Variants of an antibody Fv against prefoldin subunit beta

The starting design is an antibody Fv modelled against the helices of prefoldin subunit beta from Thermoplasma volcanium. Every structure and binding effect described here is computed, not measured.

Target: MVEPNISSYLQNQLKQAQELEENIEKIATQRYQLDLSLKEIEKTLQELNKIDDKTPVYRSIGSILYKVDDKKKLIDELEEQLELTKIRINTLDKQQKSLEEKYKELQAAIRERYNQDNKKGAVS

Starting design: VH: EVQLVESGAEVKKPGSSVKVSCKASGYSKSVYIIHWVRQAPGQGLEWMGGINTIIGAAYYAQKFQGRVTITADESTSTAYMELSSLRSEDTAVYYCARYYRQSSSGLDVWGQGTTVTVSS VL: QSALTQPASVSGSLGQSVTISCTGTSSDVGNLKGLSWYQQHPGKAPNLMIYETTRASGVSNRFSGSKSGNTASLTISGLQAEDEADYYCSSWAGPFKVVFGGGTKLTVL

Backbone model:
């Protein structure tokens, strides 16, 4: 809930700042989850590149575990998945930076207006 | 995850001051609203004050007005609480806490607490 | 004492339900704006359980909150041993200001 004892203009601006912060947190959470996925894929590829072609490899799909017939195809799929994940992380990073810039601009406007509204008065 | 990490325990003499820091870390480093809550041994939670960094203003419980100063440094994602003219009854654990979500949600992220002991 | 009044203690048996009340006693908190419930185990920081009537992320559906007028209730059903803790309500007490209730010690028998 936004502060009720300030002007309706400032109340609306504070609400907008809070909404931007909320959106930034949503994007940061999504980016964090993709960073974890990226690290898992990288580790999986590292382990797969250590074993020879005759070592059996199994993958889980839901509750089913089945043997991988073509290890090279699995590696190729994981490498593609890695690149797509990197692209998505970069997109989210750009979106987050854009929203953060909007937030800084709005914050500066809020502070200027608040100081003008309280210029003669108290400091809280 | 999101964490608030407070500075270490302090032992202080009556009449001195203590300054506790609260650093936000993790994927969300905002300190835009930070509250300070203390708890004396065997006692309940007591709100001391807070800061709204969007506005750039601090707010204090009447009990602490004049003795407490709350500040924040957004560039280091750190908030501070300084309590002056310490007395033995100021012996407590001092928590920082924040709202992680908008919409007047409760304090959903808490620091680990900083024990401040005031003794002669 | 506090502008939010809670019973000092409540108790209940394993598997039963218990309700902890929180009553606003001044005009500043009489509507319980921004009502929140916190659980605190010994030596630990408080943990948000309920804000208004909504459970915080990861909180068991055994915890539910309600409010009517100037009184709020935290209900814990299917009591378990780990529910033994201190419980605090909290409310807005004015612009950017917060107040806590005195706390309720829950004992699980």
């Amino acid at each position: 809930m936004v502060e009720p004892n300030i002007s309706s203009y400032l109340q609306n601006q504070l609400k907008q700042a809070q909404e931007l912060e909320e959106n930034i947190e949503k994007i940061a959470t999504q980016r964090y989850q993709l960073d974890l996925s990226l690290k898992e894929i990288e580790k999986t590829l590292q382990e797969l590149n250590k074993i020879d072609d005759k070592t059996p490899v199994y993958r889980s799909i839901g509750s089913i575990l089945y043997k991988v017939d073509d290890k090279k195809k699995l590696i190729d799929e994981l490498e593609e998945q890695l690149e797509l994940t990197k692209i998505r992380i970069n997109t989210l990073d750009k979106q987050q930076k854009s929203l953060e810039e909007k937030y800084k601009e709005l914050q500066a406007a809020i502070r200027e207006r608040y100081n003008q509204d309280n210029k003669k008065g108290a400091v809280s | 995850e999101v964490q608030l990490v407070e500075s270490g325990a302090e032992v202080k003499k009556p009449g001195s001051s203590v300054k506790v820091s609260c650093k936000a870390s993790g994927y969300s480093k905002s300190v835009y609203i930070i509250h300070w809550v203390r708890q004396a041994p065997g006692q309940g939670l007591e709100w001391m004050g807070g800061i709204n960094t969007i506005i750039g203003a601090a707010y204090y419980a009447q009990k602490f007005q004049g003795r407490v100063t709350i500040t924040a440094d957004e560039s280091t994602s750190t908030a501070y609480m300084e309590l002056s003219s310490l007395r033995s009854e100021d012996t407590a654990v001092y928590y920082c806490a924040r709202y992680y979500r908008q919409s007047s949600s409760g304090l959903d992220v808490w620091g680990q607490g900083t024990t401040v002991t005031v003794s002669s | 004492q506090s502008a939010l009044t809670q019973p000092a203690s409540v108790s209940g048996s394993l598997g039963q339900s218990v309700t902890i009340s929180c009553t606003g006693t001044s005009s500043d908190v009489g509507n319980l704006k921004g009502l929140s419930w916190y659980q605190q185990h010994p030596g630990k920081a408080p943990n948000l359980m309920i804000y208004e009537t909504t459970r915080a992320s990861g909180v068991s559906n055994r915890f539910s909150g309600s409010k009517s007028g100037n009184t709020a209730s935290l209900t814990i059903s299917g009591l378990q041993a780990e529910d033994e803790a201190d419980y605090y309500c909290s409310s807005w007490a004015g612009p950017f200001k917060v107040v806590f209730g005195g706390g309720t010690k829950l004992t699980v028998l």

Binder residues carry the prefix H: (heavy chain) or L: (light chain), and target residues have none. Numbering is sequential along each chain and follows no antibody scheme.

The Fv sits mainly on its heavy chain. In CDR-H1, H:S28 and H:S30 hydrogen-bond to E25 and E21, and H:Y32 rests on Q18. In CDR-H2, H:I54, H:I55 and H:A57 cover a largely nonpolar patch of L14, A17, I110 and Y114. From CDR-H3, H:Y100 meets E25 and H:Q102 meets E22, while the framework residue H:E74 forms a salt bridge with R111. Each variant is built on and compared with the reference, the best design so far.

1. Versus the starting design, the H:Y100P/H:S103D variant is predicted to be the stronger binder. The tyrosine's contact with E25 gives way to backbone hydrogen bonds from H:P100 and H:Q102 to Q18. H:S103 only grazes E22, whereas the aspartate forms a salt bridge with K15. A stiffer loop and a new charge pair could each help, and their shares cannot be separated. This variant becomes the reference.

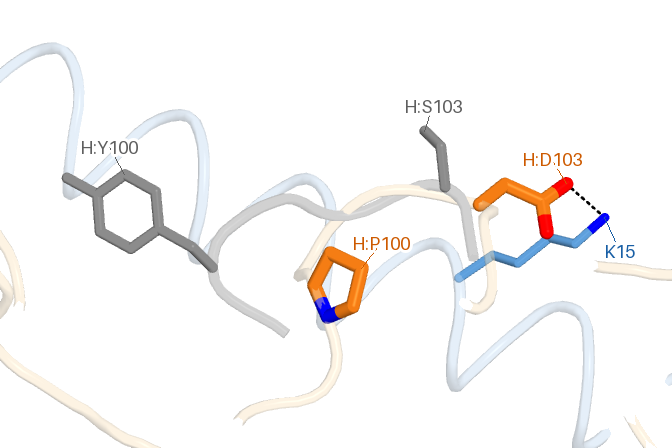
H:Y100P/H:S103D near K15, with the old binder laid onto the new pose, old side chains in gray, new ones in orange and target residues in blue. Each close-up shows one of several predicted models, with close polar atoms joined by dashes; a bond that most other predictions lack is treated as absent in the text.

2. The computed effect of L:F96I on binding is strongly unfavorable. The CDR-L3 phenylalanine lies against I6, near the target's N terminus, and with isoleucine the Fv cannot be placed reliably. A smaller, branched side chain may be a poor substitute for the broad face of the ring. The reference stands.

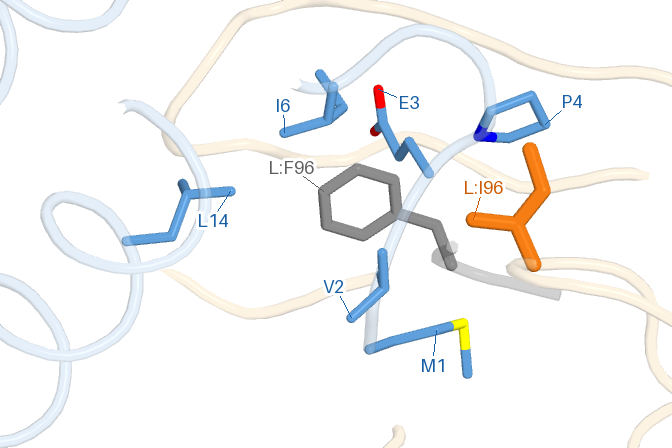
L:F96I with M1, V2, E3, P4, I6 and L14.

3. For the H:I55L variant, the predicted verdict is highly detrimental. The isoleucine contacts L14 and Y114, and its backbone hydrogen-bonds to R111. The leucine variant yields no dependable model of the complex, so contacts cannot explain why so modest a change costs so much in this setting. The edit is not kept.

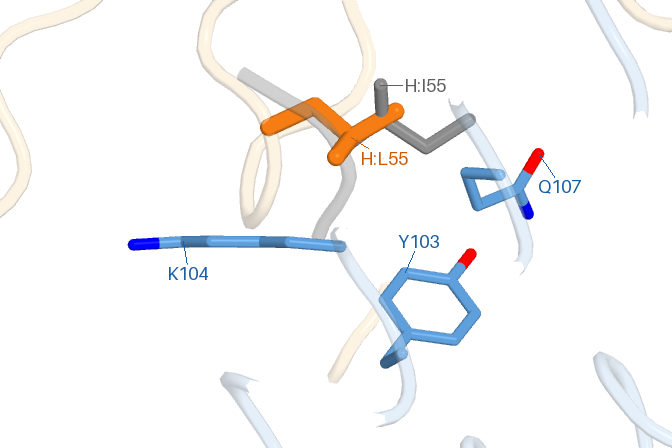
H:I55L with Y103, K104 and Q107, the old binder laid onto the new pose.

4. H:N52L/H:I55L/H:Q102F is predicted to stabilize the complex greatly. H:L52 presses against L14, which the asparagine hardly reaches. H:F102 trades a backbone hydrogen bond to Q18 for packing across Q11, L14, K15 and Q18, which lie along one helical face. H:L55 sits away from L14, against I110, R111 and Y114. The pose shifts, and H:K29 gains a salt bridge to E25 as H:S28 loses its hydrogen bond there. Since H:I55L alone fares badly, its companions probably change its setting, perhaps by covering L14 themselves. All three edits enter the reference.

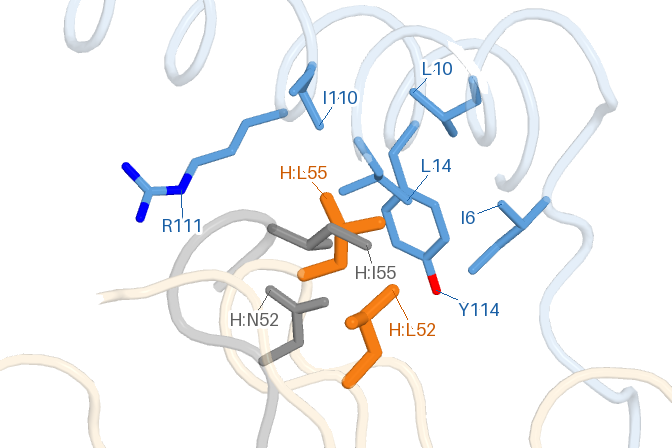
H:N52L/H:I55L with I6, L10, L14, I110, R111 and Y114.

5. As far as predicted binding goes, H:I54L/H:A57V/H:R101S is detrimental. H:L54 touches Q107 and I110 in place of a backbone hydrogen bond to R111, and H:V57 keeps the alanine's partners, P4 and Y114. H:R101 lies along Q18 and pairs with E22, but the short, neutral serine only brushes Q18. The missing salt bridge is a plausible cause, though no edit is isolated here. The reference is unchanged.

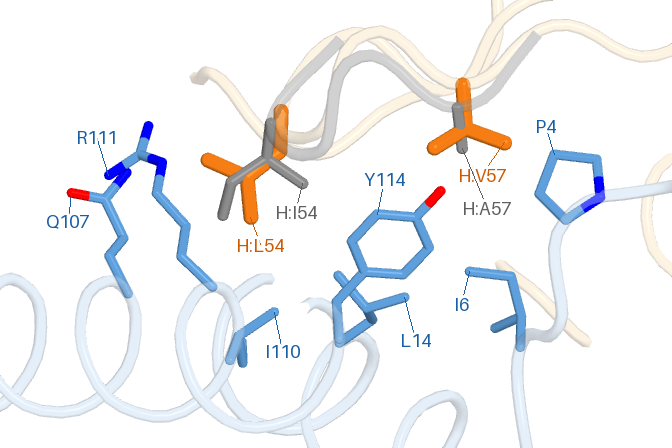
H:I54L/H:A57V with P4, L14, Q107, I110, R111 and Y114.

6. Against the reference, H:R101H/H:F102R/L:K97Q is expected to be much the weaker binder. The edits remove the cationic partners of E22 and E3, which are H:R101 and L:K97, and replace the ring beside L14 and K15 with a positive charge. Any of these changes could hurt, but the variant has no trustworthy pose in which to check. None is carried forward.

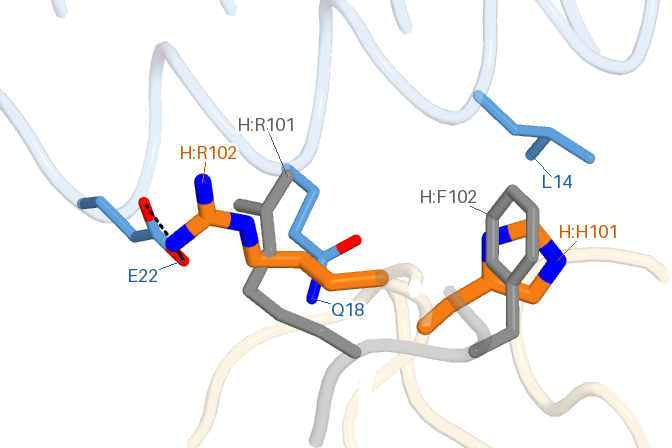
H:R101H/H:F102R with L14, Q18 and E22, the old binder laid onto the new pose.

7. The modelled effect of H:V31K/H:P100N on binding is very unfavorable. In the reference, H:V31 nestles among L14, Q18 and E21, with backbone hydrogen bonds to the last two, and the backbone of H:P100 also bonds to Q18. The variant's placement is uncertain. Lysine may be too long for so close a fit, and asparagine may loosen a loop that proline restrains. Both edits are dropped.

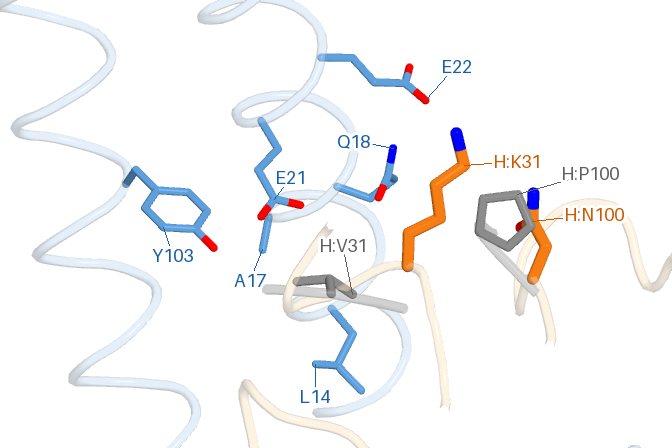
H:V31K/H:P100N with L14, A17, Q18, E21, E22 and Y103.

8. For H:S30P/H:F102W, the computed verdict is detrimental. H:S30 hydrogen-bonds to Q107 and, through its backbone, to E21. Proline, which has neither a hydroxyl nor a backbone NH, merely rests against E21 and Y103, and neighboring H:V31 loses its contacts with E21 and L14. The tryptophan retains only Q11 of the phenylalanine's partners. Either edit could be responsible on this evidence, and the reference stays.

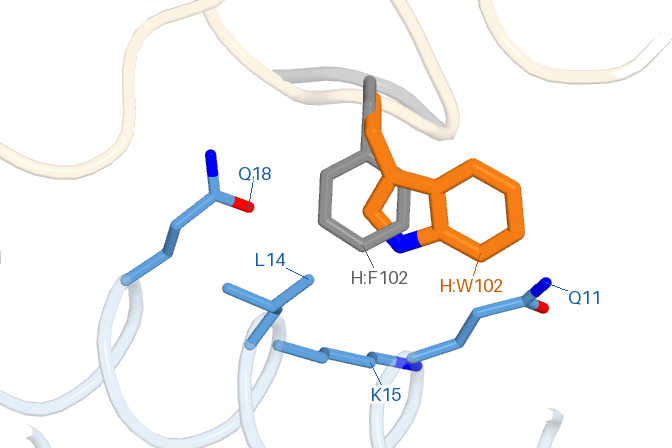
H:F102W, one edit of the pair, with Q11, L14, K15 and Q18.

9. H:F102W alone leaves the predicted stability of the complex about unchanged. The indole covers Q11, L14 and K15, much as the phenyl ring does, although it misses Q18. This surface seems to accept either aromatic ring, which points to H:S30P, alone or in combination, as the liability in variant 8. The reference keeps phenylalanine.

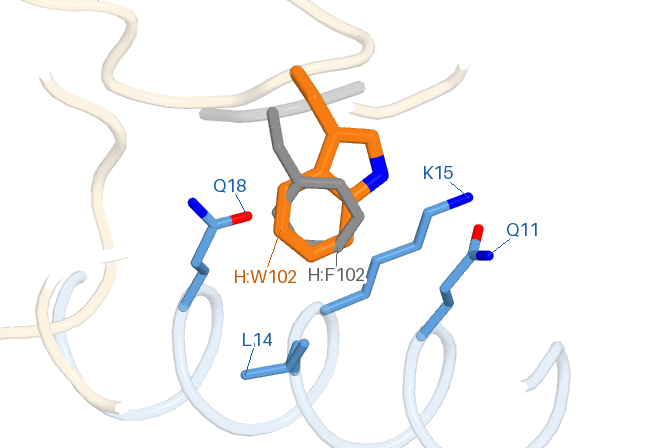
The single edit H:F102W with Q11, L14, K15 and Q18.

10. For binding to the target, H:Y99G is predicted to be slightly beneficial. Neither residue makes a lasting contact with the target, so the effect is presumably indirect, with glycine perhaps letting the loops settle differently. H:V31 gains contact with A17, H:I54 reaches L14, and H:E74 hydrogen-bonds to Q107. In exchange, Q18 loses its hydrogen bond with H:P100 and its packing with H:F102. This variant becomes the reference.

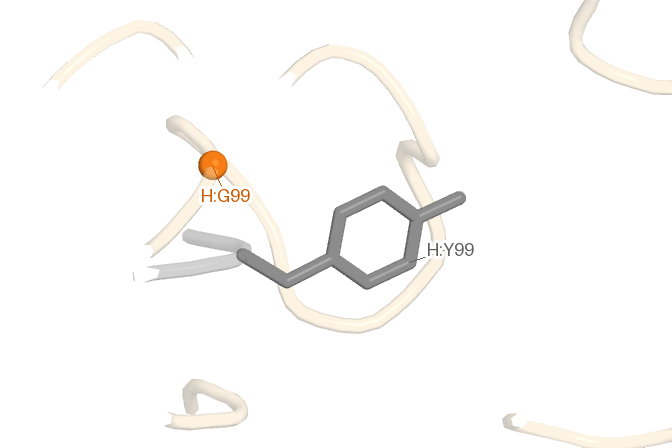
H:Y99G, with no target residue close enough to be drawn.

11. Compared with the reference, H:L55W is modelled as by far the weaker binder. The tryptophan keeps the leucine's partners, adds I6, L10 and L14, and hydrogen-bonds to the backbone of I110. However, H:V31 loses its packing against A17 and Q18, and H:I54 leaves L14. The bulky ring probably makes its own contacts at the expense of the surrounding fit. Leucine stays.

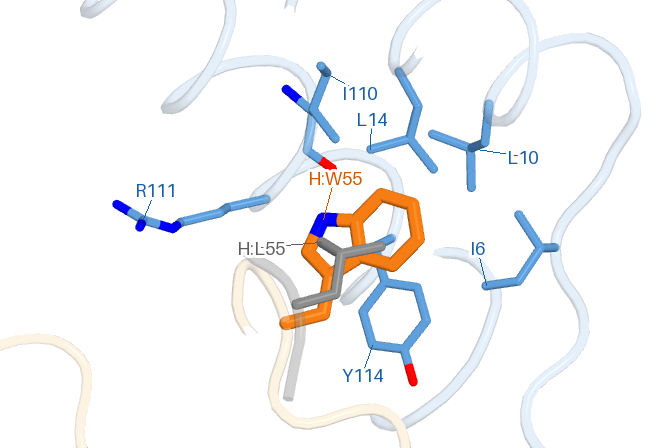
H:L55W with I6, L10, L14, I110, R111 and Y114.

12. The predicted effect of H:K29Q/L:K97R on binding is slightly unfavorable. Glutamine still lies against E21 but cannot reproduce the salt bridge between H:K29 and E25, whereas L:R97 preserves the one to E3. The lost charge is the likelier cause, although the two edits are not tested apart. Neither is kept.

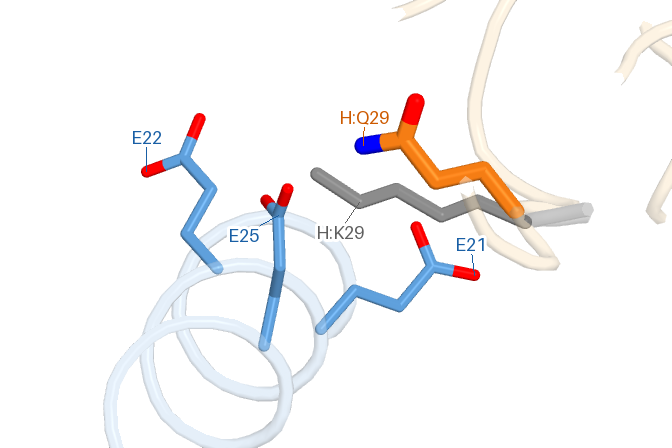
H:K29Q with E21, E22 and E25.

13. The H:L55I/H:F102W variant is computed to be detrimental. Isoleucine holds R111 and Y114 but loses I110, and tryptophan meets Q11 and L14 while giving up K15 and the backbone bond to Q18. Because H:F102W is neutral in variant 9, suspicion falls on the isoleucine, whose branch near the backbone may suit the current pose less well. That comparison involves an earlier reference, so the inference is tentative. The reference stands.

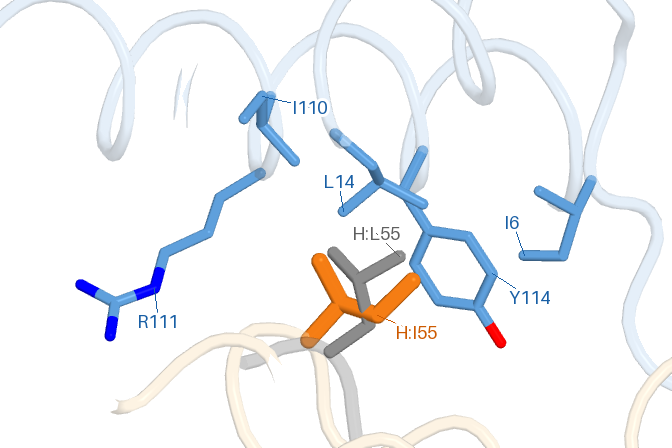
H:L55I with I6, L14, I110, R111 and Y114.

14. H:L55M leaves the modelled complex about as stable as before. Methionine touches L14, I110 and Y114, where leucine touches I110, R111 and Y114. Elsewhere, H:K29 exchanges E25 for E100 as its salt-bridge partner. A flexible nonpolar side chain of similar size apparently fills the site equally well. The reference retains leucine.

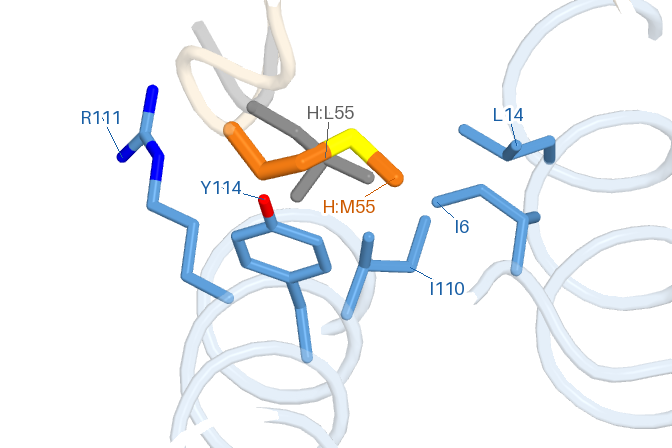
H:L55M with I6, L14, I110, R111 and Y114.

15. In terms of predicted binding, H:I54L is about neutral. Leucine keeps Q107 and picks up I110, while giving up L14 and the backbone hydrogen bond to R111. This tolerance suggests that the setback in variant 5 owes more to H:R101S or H:A57V, though the reference has since changed. The edit is not adopted.

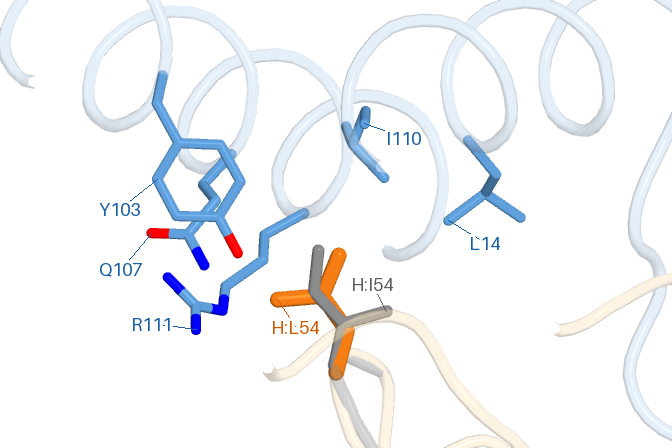
H:I54L with L14, Y103, Q107, I110 and R111.

The best design overall is variant 10, which carries H:N52L/H:I55L/H:Y99G/H:Y100P/H:Q102F/H:S103D and an unchanged light chain. It is predicted to bind far better than the starting design, and its interface is modelled with moderate confidence.

Final design: VH: EVQLVESGAEVKKPGSSVKVSCKASGYSKSVYIIHWVRQAPGQGLEWMGGILTILGAAYYAQKFQGRVTITADESTSTAYMELSSLRSEDTAVYYCARGPRFDSSGLDVWGQGTTVTVSS VL: QSALTQPASVSGSLGQSVTISCTGTSSDVGNLKGLSWYQQHPGKAPNLMIYETTRASGVSNRFSGSKSGNTASLTISGLQAEDEADYYCSSWAGPFKVVFGGGTKLTVL

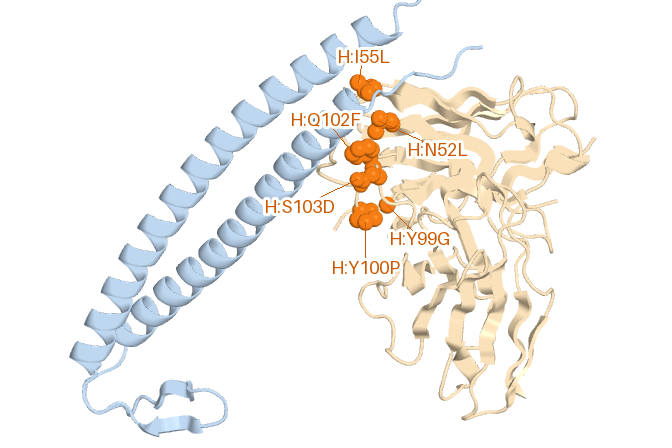
The whole final complex, with the target in pale blue, the binder in pale orange and side chains that differ from the start as orange spheres.

Against this target, the predictions favor closely fitted nonpolar side chains around L14, I110 and Y114. Leucine or methionine suits H:55 in the company of H:L52 and H:F102, and isoleucine or leucine serves at H:54. H:102 takes an aromatic ring, either phenylalanine or tryptophan, over L14 and K15. The compact H:V31 lets CDR-H1 lie close enough for backbone hydrogen bonds to Q18 and E21. Near the target's N terminus, H:A57 and H:Y59 cover P4, and L:F96 covers I6.

Around this core, the predictions favor complementary charges: positive at H:29 for E25, at H:101 for E22 and at L:97 for E3, and negative at H:74 for R111. In CDR-H3 they prefer H:P100 and H:D103 as a pair, with a small further gain from glycine at H:99. The clearest things to avoid are tryptophan at H:55, leucine there without its accompanying edits, and isoleucine in place of the ring at L:96. Combined edits also argue, less directly, against proline at H:30, lysine at H:31, arginine at H:102 and removal of the positive charges that face the target's glutamates.